The target is a DUF4364 domain-containing protein.

Target sequence: MINDLTINKLIILYILTKTNAPMDNSDLVDFMLQNDYSDYFNIQKYLGDLLNSKFIHKINQKRKSYYMITPEGANALEYFTNRIPKDYIDVMNTFCAKFINDYEEVILYNSNIYEYASEKYQLNCSITQNNTEVLNIKFSDLSKEKAENMCECWKNNATLIHEYLKEKLEY

Starting nanobody (VHH), numbered sequentially along the chain: QVQLVESGGGLVQPGGRLRLSCAASGFTFSDYAMQWYRQSPGTERELVAAINIGGRPLDYGDSVKGRFTISRDNAKTTVYLEMNSLKPEDTATYYCSAMDLSDQYWGRGTQVTVSS

Predicted complex (target, then binder):
């Protein structure tokens, strides 16, 4: 009964929507295994399908994969909410309440390279706290090689840059 | 063989009203969310209205909010769009769409023209 592929995807969307916070792979897997909703292989398949549909997105940081709801994913949940049995909702709400209560802030660093004209690139370096973008630094008029090098520098130095800005701007 | 057949389009004066219908067959209608989209030449399709499988309207495009109403009748396997206070800007081909988490189906569209 609970092994319906569609219901399991809705469980993931529900949890990510209600917590409205980055959730790592192990937290999701542990919840679903503890309730016998699925197995490890199928959970990874569901996450892959949801990523391909752009209902969630993923950031890899410090050897962990974090998943976050997108506006499209929250909307998809609204389309199909009636399929989720009430006892599943009660279990999920209990888990989400505990997760939120025990939540430690996760700060995520990301960067994207975007070609906006022929041979002209933009780099956005961003910082997300609790599913909210709190800083975005845009660099324009870059070559591809420069943008790629700066992207790597951001990956290696983002924490130090963030702490420096906090100190100098006193926020 | 999934079919979505729109009807009820036509020519109407500004301030007028129309009711679009989309008759569905070839799938379990009550398992699918239903949507209306529209498209003018040279533009991308835009969402007009959406209704969930339980019959609750989810969203309306900003330009139609308050003027258009989506509803569904599962016994007749039909979704409706009531369009009131029509404006020339509402001129477009209107498409019915049915979706679940795996598939999305489209109708062929019906033309709505609002002109004085």
């Amino acid at each position: 009964m609970i092994n319906d592929l569609t219901i399991n995807k809705l469980i993931i969307l529900y949890i990510l929507t209600k917590t409205n916070a980055p959730m790592d792979n192990s937290d999701l897997v542990d919840f679903m295994l503890q309730n016998d909703y699925s197995d490890y292989f199928n959970i990874q398949k569901y996450l892959g399908d949801l990523l391909n549909s752009k209902f969630i997105h993923k950031i890899n940081q410090k050897r962990k994969s974090y998943y976050m709801i997108t506006p499209e994913g929250a909307n998809a949940l609204e389309y199909f909410t009636n399929r989720i049995p009430k006892d599943y909702i009660d279990v999920m709400n209990t888990f989400c309440a505990k997760f939120i209560n025990d939540y430690e802030e996760v700060i995520l660093y990301n960067s994207n390279i975007y070609e906006y004209a022929s041979e002209k690139y933009q780099l956005n370096c961003s910082i997300t706290q609790n599913n909210t973008e709190v800083l975005n630094i845009k660099f324009s008029d870059l070559s591809k090689e420069k943008a790629e090098n700066m992207c790597e520098c951001w990956k290696n130095n983002a924490t130090l840059i963030h702490e420096y800005l906090k100190e100098k701007l006193e926020y | 063989q999934v079919q979505l057949v729109e009807s009820g389009g036509g020519l109407v004066q500004p301030g007028g009203r129309l009711r679009l219908s989309c008759a569905a067959s070839g799938f379990t209608f009550s398992d699918y969310a239903m949507q209306w989209y529209r498209q003018s030449p040279g533009t991308e399709r835009e969402l007009v209205a959406a209704i969930n499988i339980g019959g609750r309207p989810l969203d309306y495009g900003d330009s139609v909010k308050g003027r258009f109403t989506i509803s569904r009748d599962n016994a007749k396997t039909t979704v409706y769009l009531e369009m009131n206070s029509l404006k020339p800007e509402d001129t477009a081909t209107y498409y019915c769409s049915a979706m679940d988490l795996s598939d999305q189906y489209w109708g062929r569209g019906t033309q709505v023209t609002v002109s004085s």

All structures here are computed models, and the binding effects are predicted from them, not measured.

## Design 1: A33W

After A33W, the binder is predicted to bind more loosely than its parent, the starting nanobody. A33, in CDR1, rests against target Y79 and F80. With tryptophan there, the complex cannot be modelled reliably, so the new contacts are unknown. An indole is probably too large for a space that holds a methyl group beside two aromatic rings.

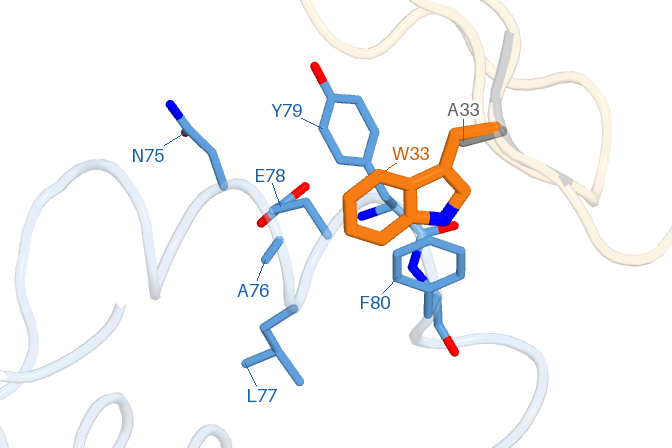
A33W laid onto the parent's pose near target A76, Y79 and F80, with the old side chain gray, the new one orange and target residues blue. Dashes in these pictures mark polar contacts in a single prediction; the text follows the consensus of the predictions, so the two can differ.

## Design 2: A33V+D100E

The predicted outcome of A33V+D100E is a loss of binding to the target. In the parent, A33 touches target Y79 and F80, and D100 in CDR3 also meets F80. Both replacements add bulk near that ring and may crowd it, but the design has no dependable pose and the two effects cannot be separated. Neither replacement is kept.

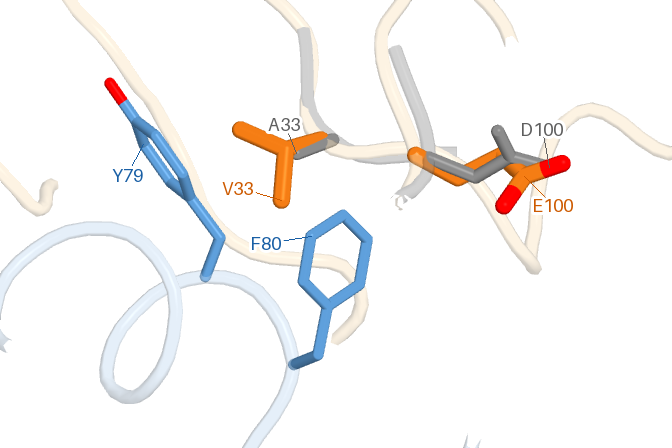
A33V+D100E laid onto the parent's pose, with target Y79 and F80.

## Design 3: A33I+L58I

With A33I+L58I, the binder likely ranks below the parent, which stays in place. Isoleucine puts a branched side chain where A33 meets target Y79 and F80. In CDR2, L58 lies along target E78 and Y79, and its replacement keeps the volume but moves the branch toward the backbone. Either could disturb the fit around Y79, though the placement is too uncertain to tell.

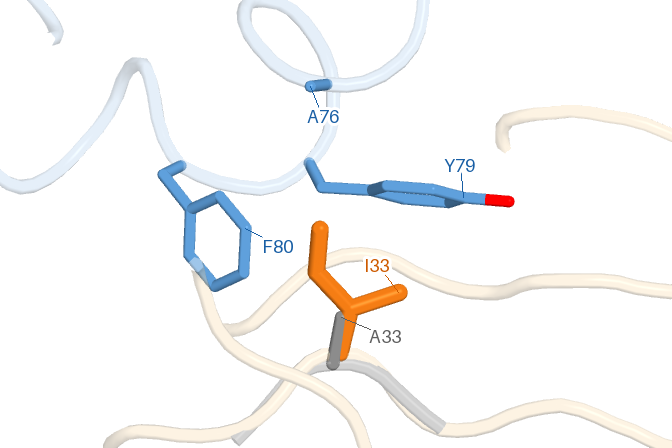
A33I laid onto the parent's pose, with target A76, Y79 and F80.

## Design 4: D31S+L101I

Status of D31S+L101I: predicted affinity diminished versus the parent. D31 in CDR1 leans on target R83 and hydrogen-bonds to it through its own backbone. L101 in CDR3 sits among target K9, L10, F55 and F80, a largely hydrophobic patch.

No reliable new contacts emerge. Serine gives up a negative charge beside an arginine, and isoleucine presents a different shape to the patch, so either could be responsible. The pair is dropped.

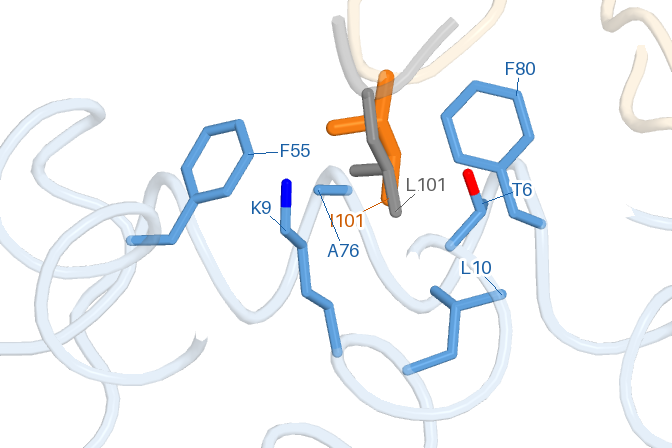
L101I among target K9, L10, F55 and F80.

## Design 5: M99L+L101I

The binder bearing M99L+L101I is predicted to underperform the parent. M99 in CDR3 lies against target Y79 and F80, and binder L101 also touches F80. Both positions stay hydrophobic, yet the model settles on no clear binding mode. This suggests that shape matters here, whether the flexibility of methionine or the branching of leucine. The starting nanobody remains the parent.

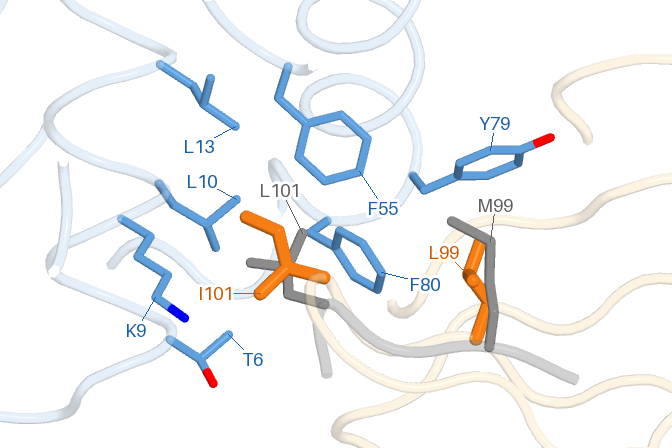
M99L+L101I with target K9, L10, F55, Y79 and F80.

## Design 6: N52D+D103N

When N52D+D103N is applied, predicted binding to the target strengthens. N52 in CDR2 touches target Y79 and hydrogen-bonds to target N82 and the backbone of E78. D52 keeps only the Y79 contact, consistent with a carboxylate lacking the amide's hydrogen-bond donor. Position 103 in CDR3 has no stable target contact before or after.

Elsewhere, binder D59 gains a hydrogen bond to target Y79, while binder D31 loses its backbone bond to target R83 and binder M99 leaves target F80. These contacts do not readily explain the gain, and neither replacement can be credited alone. This design becomes the parent.

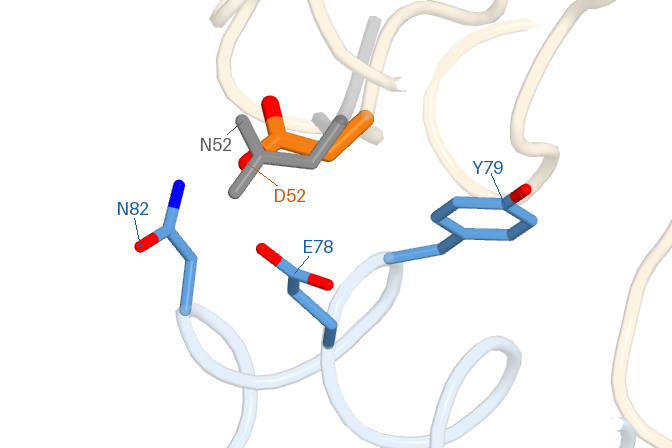
N52D with target E78, Y79 and N82.

## Design 7: D100E

After D100E, the binder is expected to bind more loosely. D100 touches target F80 in the parent, while the contacts of E100 cannot be assigned with confidence. The charge is unchanged, so the extra methylene presumably fits less well at the interface or alters the CDR3 loop. Aspartate stays.

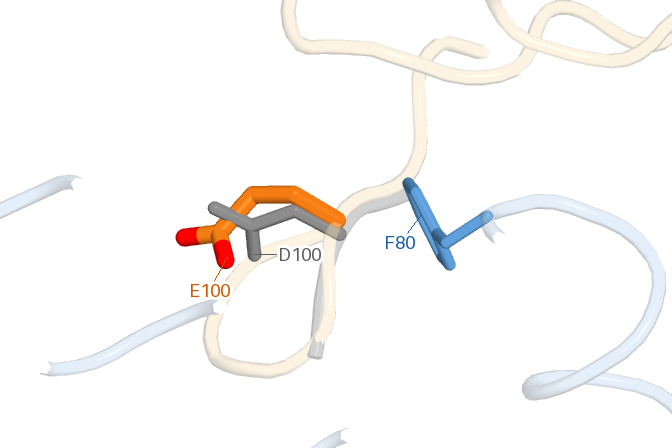
D100E beside target F80.

## Design 8: D52Y+D100W

The predicted outcome of D52Y+D100W is a large loss of binding, and the pair is discarded. The parent's short aspartates at 52 and 100 sit against target Y79 and F80, respectively. Aromatic side chains can stack on such rings when there is room, but this design yields no trustworthy pose. Crowding or the removal of negative charge could be the cause, at either position.

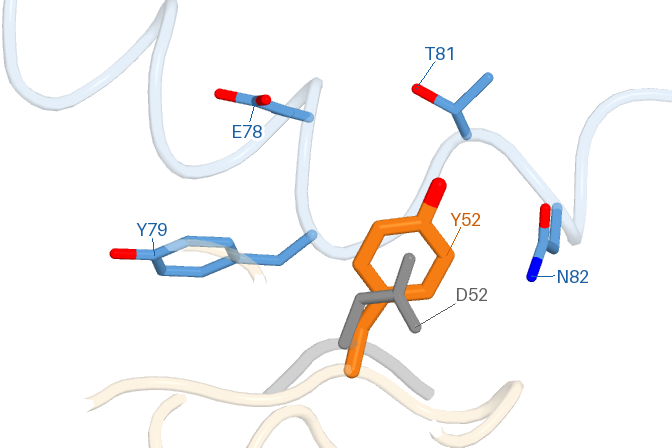
D52Y laid onto the parent's pose, with target E78, Y79, T81 and N82.

## Design 9: I53L

With I53L, the binder likely ranks below the parent. I53 in CDR2 forms a backbone-to-backbone hydrogen bond with target Y79 and nestles against target F80, N82 and R83. The leucine design cannot be placed with any certainty. As the two side chains are isomers, the site appears to prefer the shape of isoleucine, which is retained.

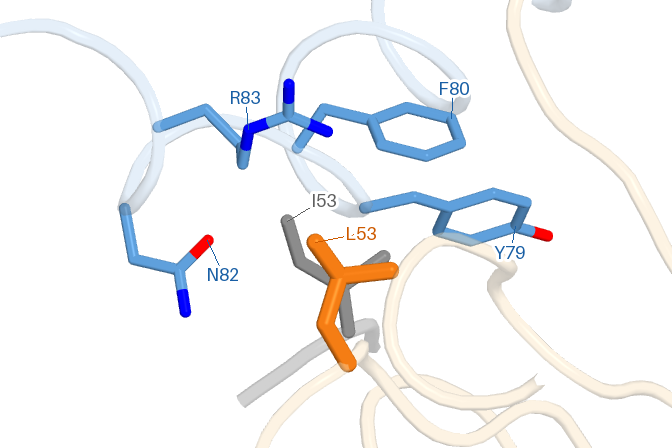
I53L with target Y79, F80, N82 and R83.

## Design 10: A33S

Status of A33S: predicted affinity diminished versus the parent. S33 touches target Y79 and F80 as alanine does, and binder M99 adds a contact with target A76, so the contacts alone do not explain the loss. The hydroxyl may add unwanted bulk and polarity against the rings, with no hydrogen bond to the target in return. The parent is unchanged.

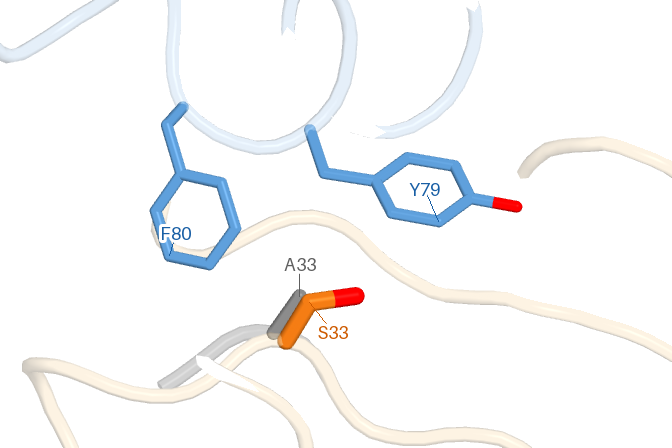
A33S with target Y79 and F80.

## Design 11: Q104R

The binder bearing Q104R is predicted to outperform the parent. Neither glutamine nor arginine at this CDR3 position holds a lasting contact with the target, so there is no direct explanation. The added positive charge may act at a distance, or the loop's preferred shape may shift. Q104R is carried forward.

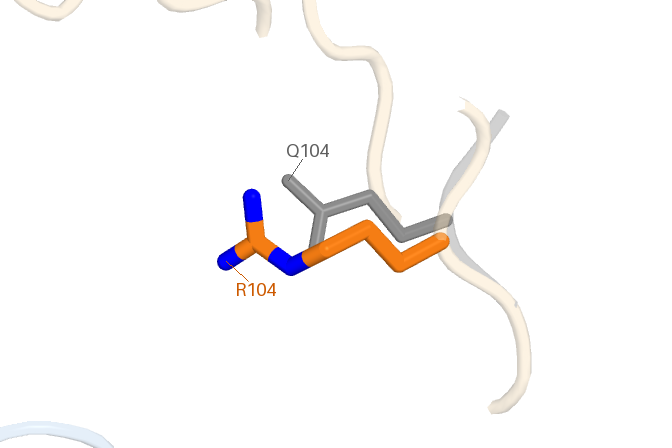
Q104R, with no target residue close enough to be drawn.

## Design 12: A33G

When A33G is applied, binding is expected to strengthen. Where A33 rests on target Y79 and F80, G33 only grazes them, and other CDR1 residues now engage the target's N-terminal loop. The backbone of binder T28 hydrogen-bonds to target N3, binder D31 meets target L5, and binder Y32 hydrogen-bonds to the backbone of target I2.

Binder D59 loses its hydrogen bond to target Y79 but also escapes the like charge of target E78, and binder M99 parts from target F55. Removing the methyl group plausibly gives CDR1 the room or flexibility to settle differently, which fits the predicted losses in every design with a larger residue at 33. This design becomes the parent.

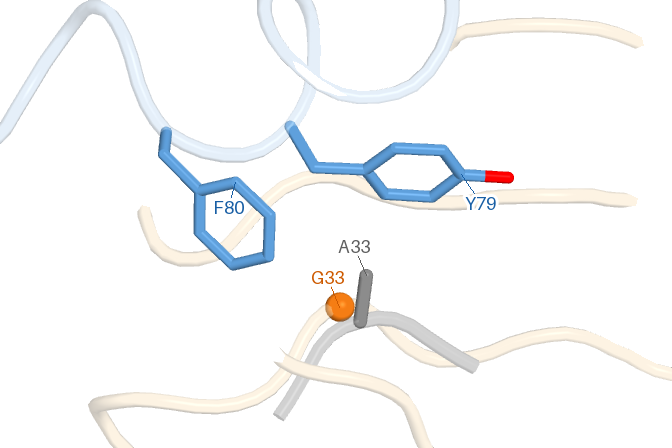
A33G with target Y79 and F80.

## Design 13: I53G+R56K

After I53G+R56K, the binder is predicted to bind far more loosely. G53 loses isoleucine's backbone bond to target Y79 and its close fit against F80, N82 and R83, and only brushes Y79 and R83. Also in CDR2, R56 makes marginal contact with target E78, and K56 has no steady partner.

Binder L101 gains target L13 and F55, but the new CDR1 contacts with target I2, N3 and L5 disappear. The contact changes are greater at 53 than at 56, although this pair does not isolate either replacement. Both are dropped.

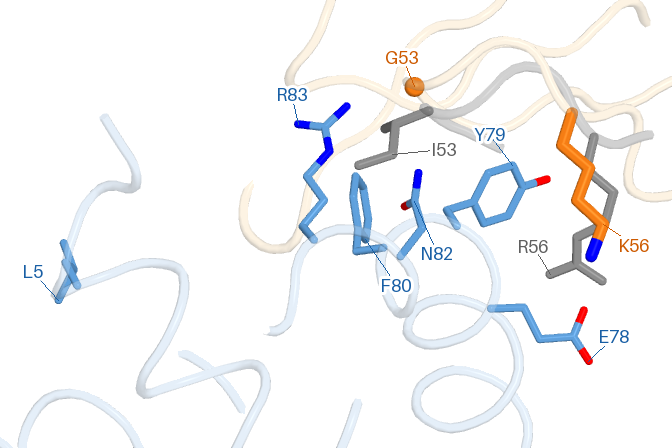
I53G+R56K with target E78, Y79, F80, N82 and R83.

## Design 14: I53T

The predicted outcome of I53T is a loss of binding to the target. Threonine, branched like isoleucine, keeps the backbone bond to target Y79 and the contact with F80. It now hydrogen-bonds to target N82 but no longer rests on R83. Binder L101 again gains target L13 and F55, while binder T28, D31 and Y32 lose their links to the N-terminal loop.

The polar bond apparently does not make up for a smaller hydrophobic surface. Together with the leucine and glycine designs, this suggests that both size and branching matter, and I53 stays.

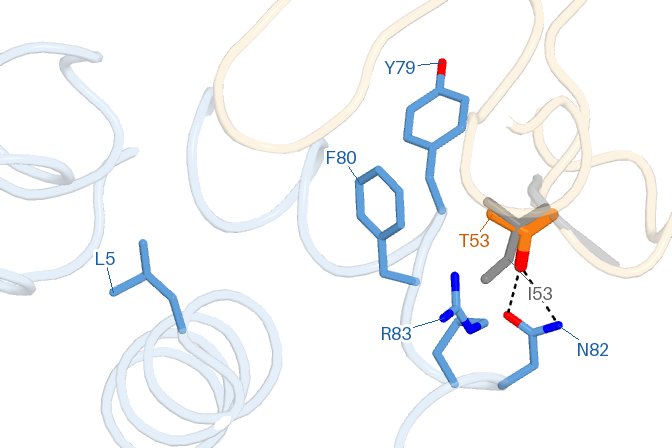
I53T with target L5, Y79, F80, N82 and R83.

## Design 15: Y32F+Y105F

With Y32F+Y105F, the binder likely ranks above the parent. Each replacement removes a hydroxyl and keeps the ring. In CDR1, F32 gives up tyrosine's hydrogen bond to the backbone of target I2 but still lies against target N3. In CDR3, F105 sits against target I2, which Y105 scarcely reaches.

Binder T28 trades its backbone bond to target N3 for a backbone-to-backbone bond with I2, and now leans on N3. Binder D31 gains a hydrogen bond to target N3, while binder N103 loses one to the I2 backbone. Less polar rings may suit the hydrophobic I2, though each replacement's share is unknown. Both are carried forward.

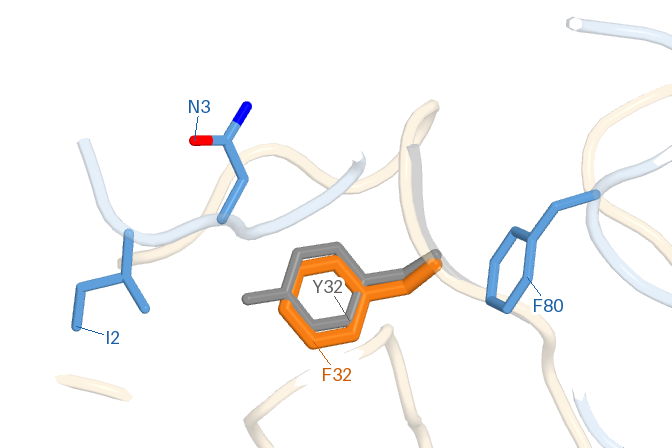
Y32F with target I2, N3 and F80.

## Design 16: G33F+S102A

Status of G33F+S102A: predicted affinity greatly diminished versus the parent. G33 lies just within reach of target Y79 and F80, while S102 in CDR3 touches and hydrogen-bonds to target D4. The new design has no credible pose. Phenylalanine brings bulk to a position that seems to have no room, and alanine removes a hydroxyl suited to the acidic D4. Either or both may contribute, and neither is kept.

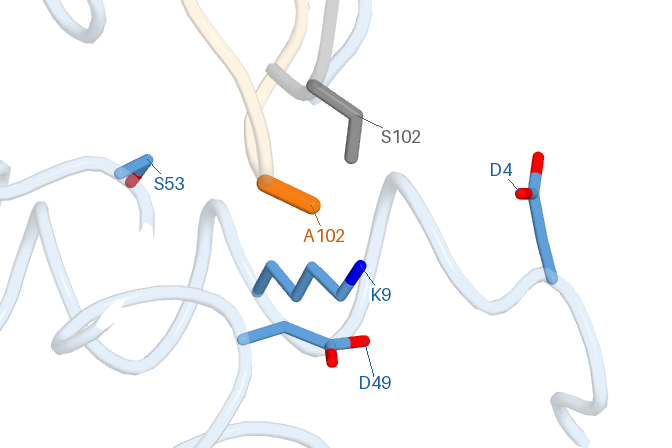
S102A with target D4, K9, D49 and S53.

## Design 17: F27T+L58G

The binder bearing F27T+L58G is predicted to underperform the parent by a wide margin. F27 in CDR1 covers target I2, and L58 in CDR2 lies along target E78 and Y79. The new contacts cannot be resolved. Stripping hydrophobic surface from both regions is a plausible cause, though the individual costs are unknown. The parent stands.

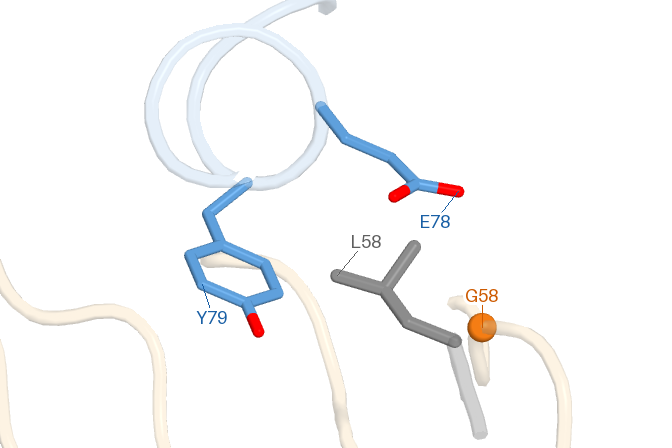
L58G with target E78 and Y79.

## The resulting binder

The best overall is design 15, which carries Y32F+A33G+N52D+D103N+Q104R+Y105F. It is predicted to bind far better than the starting nanobody, and its interface is modelled with confidence.

Final sequence: QVQLVESGGGLVQPGGRLRLSCAASGFTFSDFGMQWYRQSPGTERELVAAIDIGGRPLDYGDSVKGRFTISRDNAKTTVYLEMNSLKPEDTATYYCSAMDLSNRFWGRGTQVTVSS

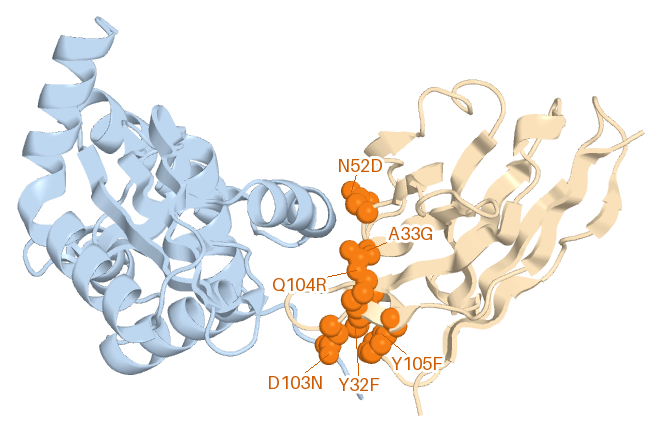
The whole final complex, with the target pale blue, the binder pale orange and the side chains that differ from the start as orange spheres.

## What the predictions favor

The predictions favor a binder that holds both the target helix around Y79 and F80 and the N-terminal loop from I2 to L5. At the helix, binder Q35 hydrogen-bonds to target Y79, and binder A50, D52, L58 and M99 gather around the same ring. Binder position 53 adds a backbone bond and does best as isoleucine among the residues tried. Position 33 does best as glycine, even though it then contributes almost no contact itself.

At the N-terminal loop, the favored binder places nonpolar rings, F27, F32 and F105, against target I2 and N3. Short polar residues supply hydrogen bonds: binder T28 to target I2, binder D31 to target N3, and binder D100 and S102 to target D4. Two binder residues link the regions. D31 also forms a salt bridge with target R83, and L101 pairs its backbone with that of target D4 while lying among target L5, K9, L10 and F80. Arginine at binder position 104 is favored for reasons the contacts do not show.

The clearest things to avoid in the binder are a side chain at 33, leucine or threonine at 53, and glutamate at 100. Designs with L101I, large aromatics at 52 and 100, or smaller residues at 27, 58 or 102 are also predicted to bind less well, but that evidence comes only from paired replacements.